User: The target is a death domain-containing protein from the sponge Amphimedon queenslandica, and the binder is a nanobody. How does the starting design sit on it?

Target: MAASKNLPTELLLSSSQLTIDQLFYVADLLERCGFPQTRWYELGLTVGLHKDTLDAIKRDNDTTDDCLTEFLSKWLSRADSVDSKGGATFNSLSDALKSMNENAVVEKLDSIPVVQDSVQDW

Starting nanobody: QVQLQESGGGLVQPGSSLRLSCAASGFTMKYYAMHWVRQAPGKGPEWVSSIGGGGDTTNYATSVKGRFSISRDNPSKTLYLQMNSLRPEDSAVYYCARDPNYYAGESMEGLDYRGQGTQVTVSS

Backbone model:
């Protein structure tokens, strides 16, 4: 650990709780890994969100992109039964995708480095 | 692999304008706030400007406010810095940097990637 340097980069540990501030980072991971955004509803169910929550998202948003964003918001807020599925973590996301047979997405997701340091020298 | 490449620097006279560009690849740009940071010879780095992922929120250091304008074009994965009314104290290497957050902060703390920089020299 570069403790007391200007900045330890937040490490995305596979079991660490992700937070709402990381919503768009997670959206980027899903996009880079080829997750088909049209499956956001099924992913929501798989990570522990209730049908009523997902139906409201679908009703209230005009595009798949907005629905995905709202789904991630609810997941990162640990709504519904998210905690019973392991919480909002990299591991639980990977497990959910695996259970949905998105094995190519999982393979790419697992290959992305979980350690990212902030810029140390300019 | 995330890459950022700055261009558009040069040698200009005081009062001139320059437009810097930063080409981004390896990530979905619209999900990240982006920053410009500059470093003059023998000095520490100085945060210059930031823009949120959607482009709606912009921030500027006091020393450049009113003269510089940050913008982005997410479809082309390009970040810009329009620099007007340039002064000798603006001379520096200008770096494009990515923020892991969508929302634009007003500091260079926590930026996770930067380019190699483009030199701006303002001299009479």
């Amino acid at each position: 650990m570069a403790a007391s340097k200007n900045l330890p980069t937040e490490l995305l540990l596979s079991s660490s709780q992700l937070t709402i501030d990381q919503l768009f980072y997670v959206a980027d991971l899903l996009e880079r890994c080829g997750f088909p955004q049209t499956r956001w509803y099924e992913l929501g169910l798989t990570v522990g969100l209730h049908k009523d929550t997902l139906d409201a998202i679908k009703r209230d948003n005009d595009t798949t992109d907005d629905c995905l964003t709202e789904f991630l918001s609810k997941w990162l807020s640990r709504a519904d039964s998210v905690d019973s599925k392991g919480g909002a973590t990299f591991n639980s996301l990977s497990d959910a995708l695996k259970s949905m047979n998105e094995n190519a997405v999982v393979e790419k997701l697992d290959s992305i480095p979980v350690v990212q340091d902030s810029v140390q020298d300019w | 692999q995330v890459q950022l490449q700055e261009s558009g620097g040069g040698l200009v006279q005081p009062g001139s304008s320059l437009r810097l560009s930063c080409a981004a690849s390896g990530f979905t740009m619209k999900y990240y706030a982006m920053h410009w940071v500059r470093q003059a010879p023998g000095k520490g780095p100085e945060w210059v400007s930031s823009i949120g992922g959607g482009g709606d929120t912009t921030n500027y250091a006091t020393s450049v406010k009113g003269r510089f304008s940050i913008s982005r074009d997410n479809p082309s994965k390009t970040l810009y810095l329009q620099m007007n009314s340039l002064r000798p104290e603006d001379s520096a290497v200008y770096y494009c940097a990515r923020d892991p957050n969508y929302y634009a902060g007003e500091s260079m703390e926590g930026l996770d990637y930067r380019g190699q920089g483009t030199q701006v020299t303002v001299s009479s």

Reply: All structures and binding effects here are computed predictions, not measurements. Numbering is sequential along each chain, not by an antibody scheme.

In the binder's CDR1, Thr28, Tyr31 and Tyr32 meet a target helix bearing Phe24, Ala27, Asp28 and Glu31, while Tyr102 in CDR3 also rests on target Phe24. The target's C-terminal tail runs along CDR3 and tucks its Trp122 among binder residues including Val37, Pro45, Tyr95 and Met108.

User: What does Y31R/Y103D do in the first trial?

Reply: It is expected to reduce affinity. Binder Tyr31 originally lies against target Phe24, Ala27 and Asp28 and hydrogen-bonds to Glu31, whereas Tyr103 in CDR3 only grazes target Phe24. The variant cannot be placed reliably. Losing aromatic packing may be the cause, but neither mutation is isolated.

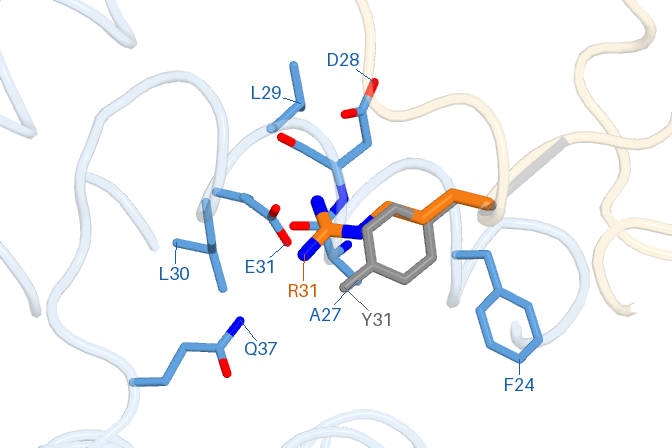
Y31R overlaid on the earlier pose near target Phe24, Asp28 and Glu31, with the old side chain gray, the new one orange and target residues blue. Each close-up shows one of several predicted models, with close polar atoms joined by dashes; the text counts only contacts that most of the models share.

User: And G110Q/D112L, in CDR3?

Reply: The modelled interaction gets much weaker. In the parent sequence, Gly110 skims target Ser118 and binder Asp112 contacts target Gln116. The replacements may fit poorly beside the tail, though the variant has no dependable pose to show how.

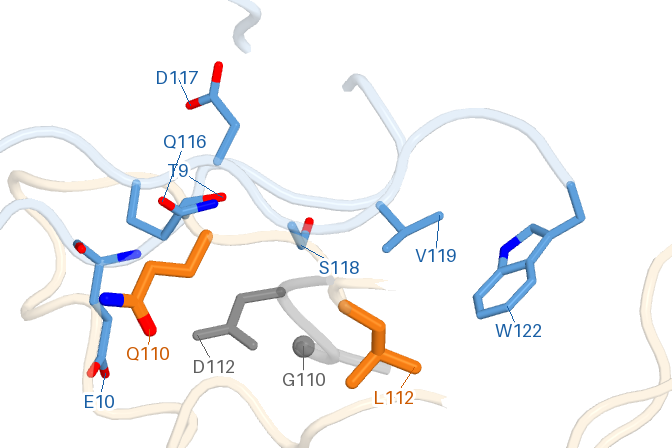
G110Q/D112L overlaid on the earlier pose near target Gln116, Asp117, Ser118 and Val119.

User: What about G54K/Y102S?

Reply: This pair is expected to enhance affinity greatly, and the variant becomes the parent sequence. In CDR2, Gly54 has no stable partner, but Lys54 forms a salt bridge with target Asp66. Binder Ser102 still touches target Phe24 despite its smaller size. Binder Lys30 gains a salt bridge to target Glu31, and binder Tyr103 settles against target Phe24, while contacts with target Gln116 disappear. Both charge pairing and reduced bulk may contribute.

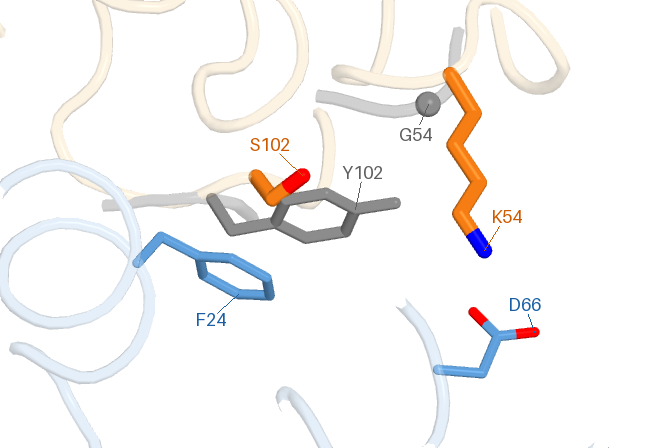
G54K/Y102S with target Phe24 and Asp66.

User: How does N101G/Y103G fare in CDR3?

Reply: It is expected to reduce affinity sharply. Binder Tyr103 rests on target Phe24, which binder Asn101 only brushes, and neither glycine holds a contact. Binder Tyr113 also loses its hold on target Asp117. Glycines add flexibility, so the whole loop may be loosening.

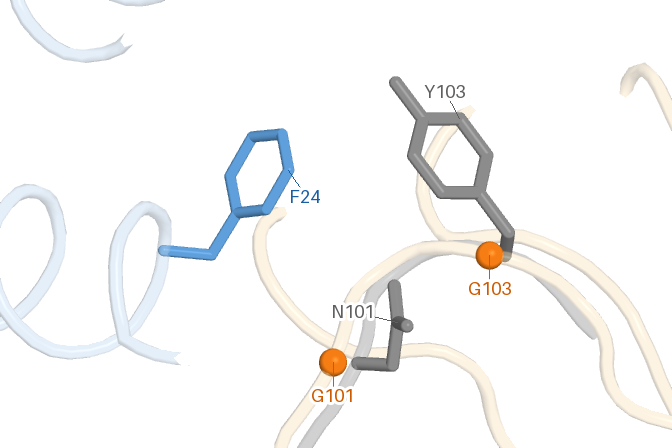
N101G/Y103G with target Phe24.

User: And S102V alone?

Reply: The modelled interaction gets weaker. Valine touches target Phe24 as serine does, but binder Lys30 and Lys54 lose their salt bridges, and binder Tyr103 leaves target Phe24. Since those contacts are also missing from the starting design with Tyr102, a small residue here may let the neighboring loops seat better.

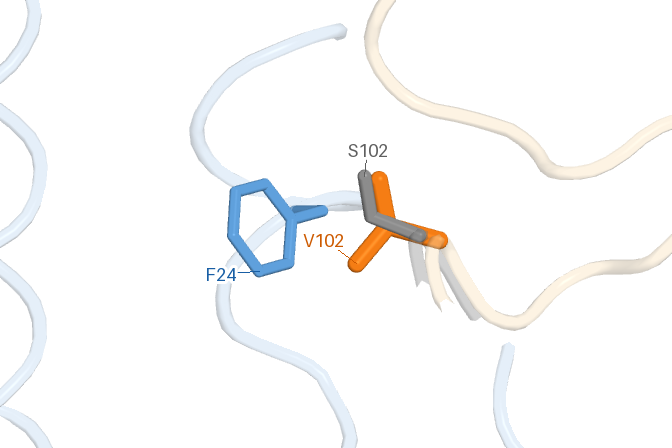
S102V with target Phe24.

User: What comes of T28I/D112N?

Reply: It is expected to enhance affinity, and both mutations join the parent sequence. Binder Ile28 gives up threonine's side-chain hydrogen bond to target Asp28, keeps the backbone one, and lies along target Asp28, Glu31 and Arg32. Binder Asn112 contacts target Asp117, which the aspartate hardly reaches, and binder Arg98 gains a salt bridge to that residue. Removing a negative charge plausibly lets the acidic tail approach. Binder Leu111 also switches its backbone hydrogen bond from target Val119 to Gln120. The credit cannot be divided between the mutations.

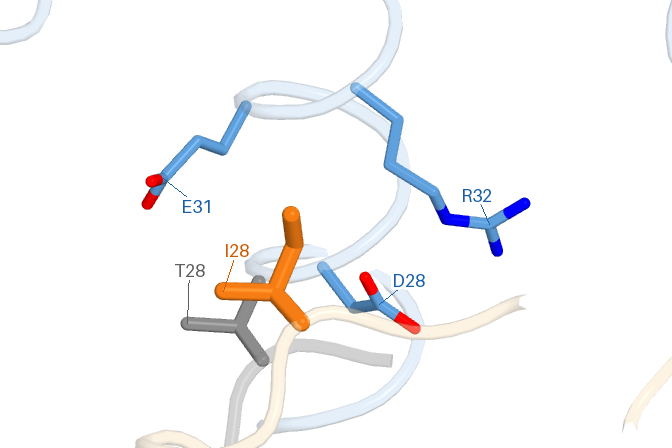
T28I with target Asp28, Glu31 and Arg32.

User: What does Y113K do in CDR3?

Reply: Predicted affinity is essentially unchanged, so the parent sequence stays. Lysine remains against target Asp117 but loses tyrosine's hydrogen bond, and no salt bridge appears despite the opposite charges.

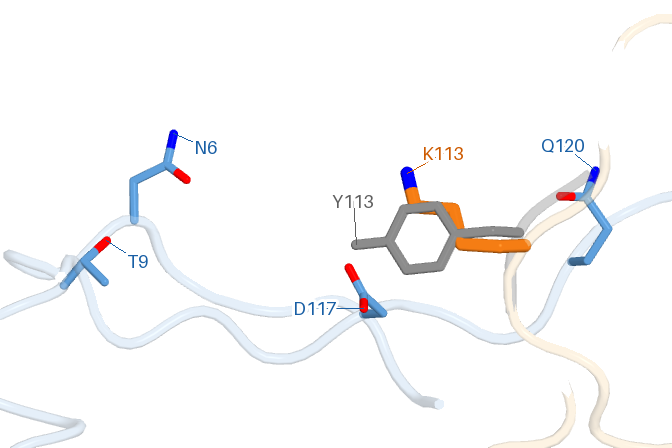
Y113K with target Asn6, Thr9, Asp117 and Gln120.

User: And Y103F?

Reply: The modelled interaction is about as strong as before, and the binder keeps Tyr103. Phenylalanine lacks tyrosine's steady contact with target Phe24, at no evident cost. That suggests the earlier double glycine result involves more than losing this contact.

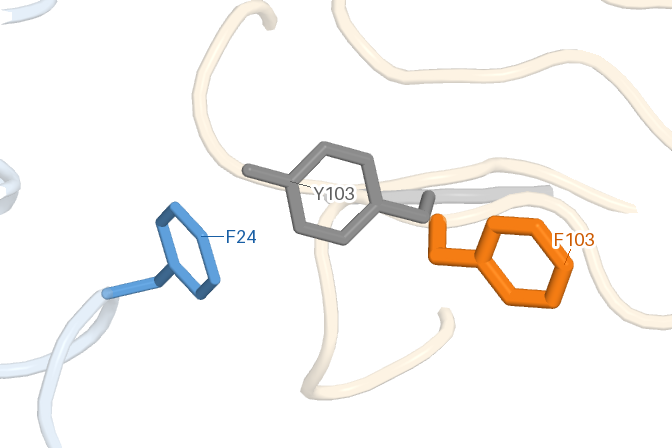
Y103F with target Phe24.

User: How about Y31R/N112D?

Reply: This combination is expected to reduce affinity substantially. It removes the binder ring that covers target Phe24, Ala27, Asp28 and Glu31, and returns a negative charge beside target Asp117. The variant's placement is uncertain, and either change could be responsible.

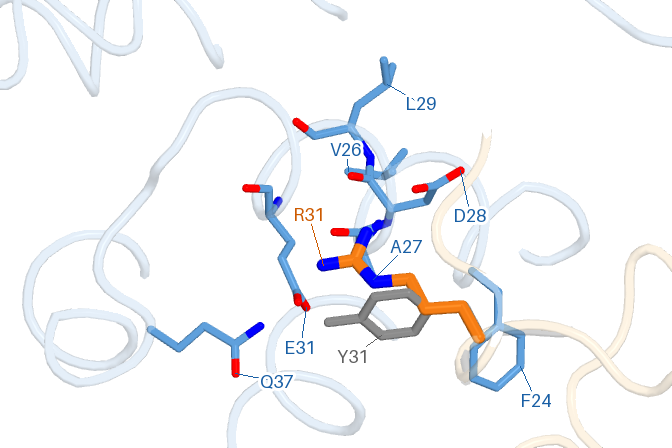
Y31R overlaid on the earlier pose near target Phe24, Ala27, Asp28 and Glu31.

User: What happens with I28S/N112D?

Reply: The modelled interaction gets far weaker. Binder Ser28 hydrogen-bonds to target Asp28 and Glu31 but lacks isoleucine's packing. Binder Asp112 only skims the tail, binder Arg98 loses its salt bridge to target Asp117, and binder Leu111 pairs with target Val119 again. This fits repulsion between the aspartates, although the lost packing may matter too.

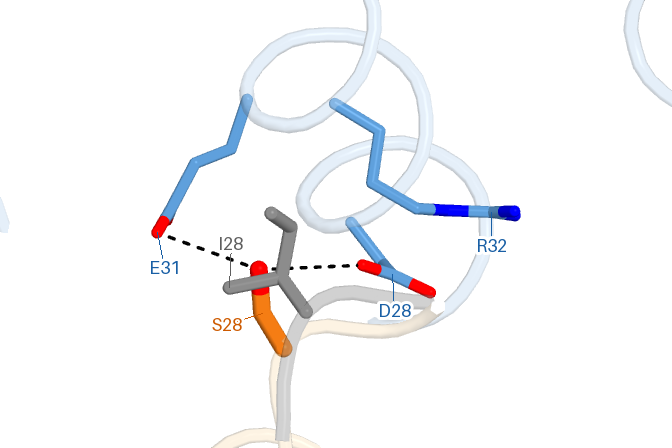
I28S with target Asp28, Glu31 and Arg32.

User: And Y113F?

Reply: No real change in affinity is expected, and the mutation is not kept. The ring still sits against target Asp117 without the hydrogen bond. Together with the lysine trial, this suggests the hydroxyl is dispensable.

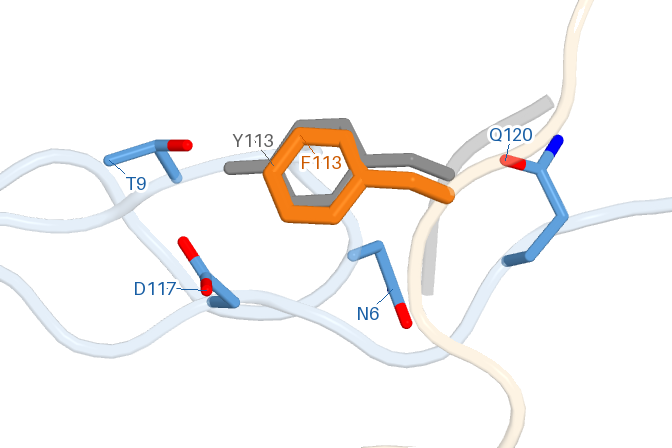
Y113F with target Asn6, Thr9, Asp117 and Gln120.

User: What about F27Y/G110I, in CDR1 and CDR3?

Reply: The pair is expected to reduce affinity. Before and after, binder residue 27 only grazes target Asp28 and Arg32, as binder residue 110 does target Val119. Binder Tyr32 loses its hydrogen bond to target Asp28, but contacts at the mutated sites do not explain the result.

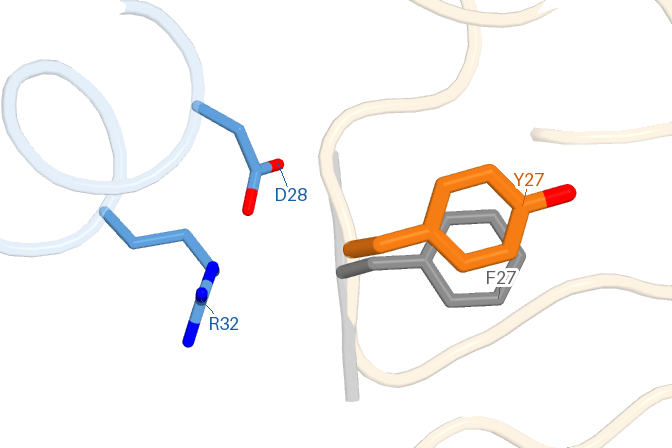
F27Y with target Asp28 and Arg32.

User: How does K54L fare?

Reply: The modelled interaction becomes much weaker. Leucine cannot replace lysine's salt bridge to target Asp66, and no reliable pose emerges. As this mutation stands alone, it supports the inference that a positive charge here helps anchor CDR2.

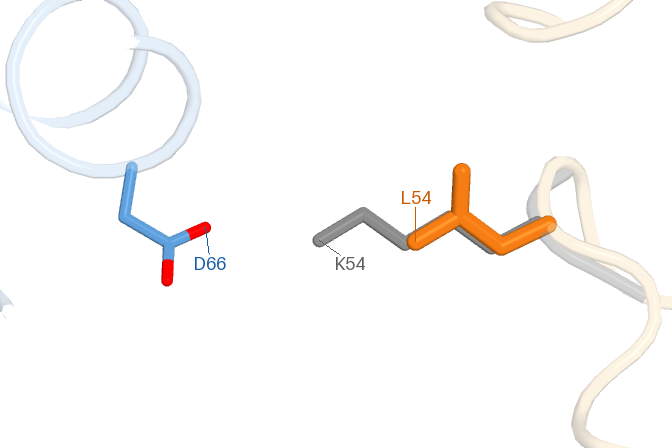
K54L overlaid on the earlier pose near target Asp66.

User: And I28G/N112D?

Reply: It is expected to reduce affinity greatly. Binder Gly28 keeps only the backbone hydrogen bond to target Asp28, and the pose shifts. Binder Asp112 scarcely meets target Asp117, which again loses its bonds to binder Arg98 and Tyr113. Every trial restoring Asp112 fares much worse, but always alongside another mutation.

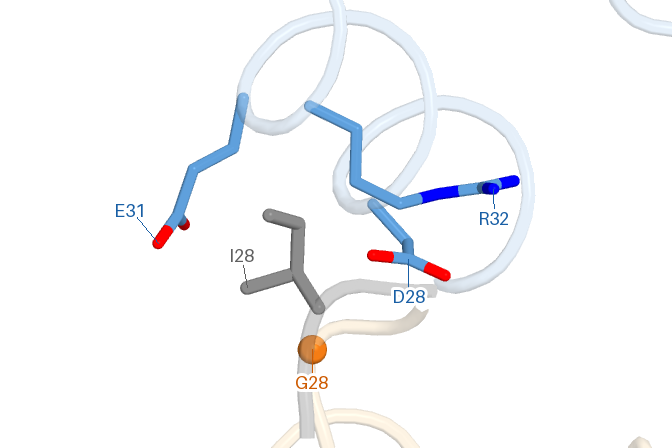
I28G with target Asp28, Glu31 and Arg32.

User: What does Y31W do?

Reply: The modelled interaction gets stronger, and Trp31 enters the parent sequence. Like tyrosine, it covers target Phe24, Ala27 and Asp28 and hydrogen-bonds to Glu31. It gives up packing against target Glu31 and a hydrogen bond to Gln37, but reaches Asp65 and Leu68 on another target helix. The larger ring probably helps by spanning both helices while still donating a hydrogen bond.

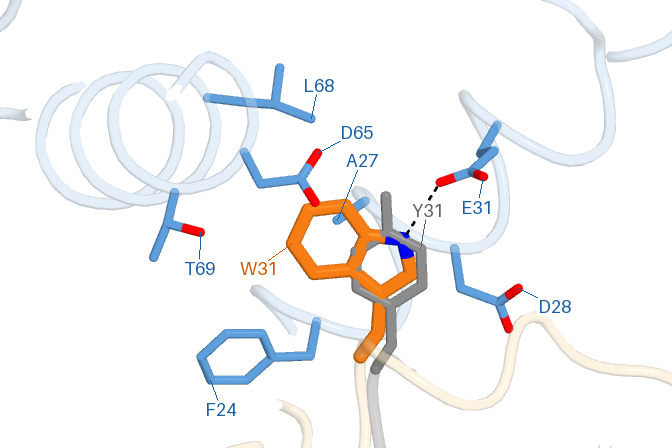
Y31W with target Phe24, Ala27, Asp28, Glu31, Asp65 and Leu68.

User: And Y32F/P100V?

Reply: Predicted affinity holds about level, so the parent sequence stands. In CDR1, Phe32 loses tyrosine's hydrogen bond to target Asp28, stays against that residue and adds contact with target Phe24. In CDR3, Val100 only brushes target Phe24, as proline does. Binder Lys30 gains packing with target Asp65 while binder Ile28 loses packing with target Asp28, so the changes may cancel.

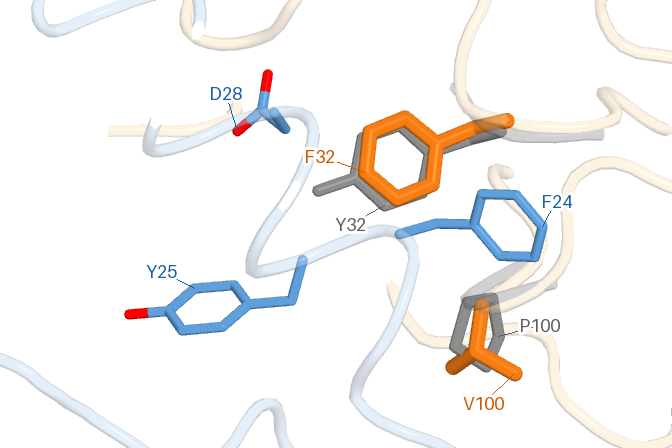
Y32F/P100V with target Phe24, Tyr25 and Asp28.

User: Which design is best overall?

Reply: The one carrying T28I/Y31W/G54K/Y102S/D112N. Its modelled interaction is much stronger than the starting design's, and its interface is predicted with confidence.

Final nanobody: QVQLQESGGGLVQPGSSLRLSCAASGFIMKWYAMHWVRQAPGKGPEWVSSIGGKGDTTNYATSVKGRFSISRDNPSKTLYLQMNSLRPEDSAVYYCARDPNSYAGESMEGLNYRGQGTQVTVSS

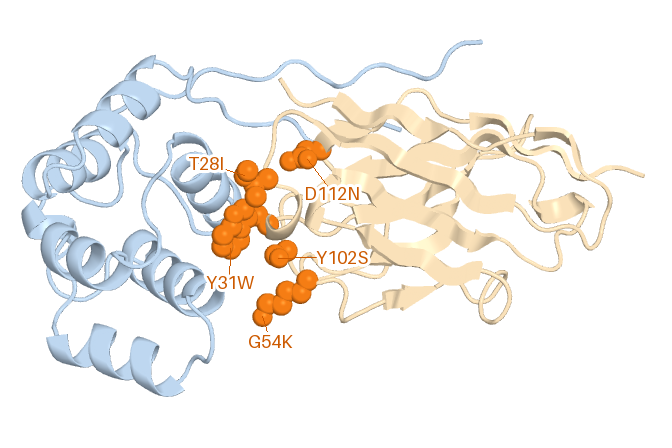
The whole final complex, with the target pale blue, the binder pale orange and side chains that differ from the start as orange spheres.

User: What does this target want from a binder?

Reply: On the target's acidic helices, the predictions favor close packing flanked by positive charge. The clearest evidence is for a large aromatic at binder position 31, preferably tryptophan, a lysine at 54 facing target Asp66, and a small serine at binder position 102 beside target Phe24. Binder Ile28 adds nonpolar packing, and binder Lys30 pairs with target Glu31 and Asp65.

Along the tail, they favor neutral Asn112 in the binder, with its Arg98 bridging to target Asp117, although binder positions 28 and 112 are never varied alone. Binder Val37, Pro45, Tyr95, Ala97 and Met108 cradle target Trp122 and remain untested. Binder positions 103 and 113 tolerate losing their hydroxyls.

In the binder, the predictions argue against leucine at 54 and valine at 102. On the less direct evidence of paired mutations, they also disfavor arginine at 31, aspartate at 112, serine or glycine at 28, bulk at 110, and glycines at 101 and 103.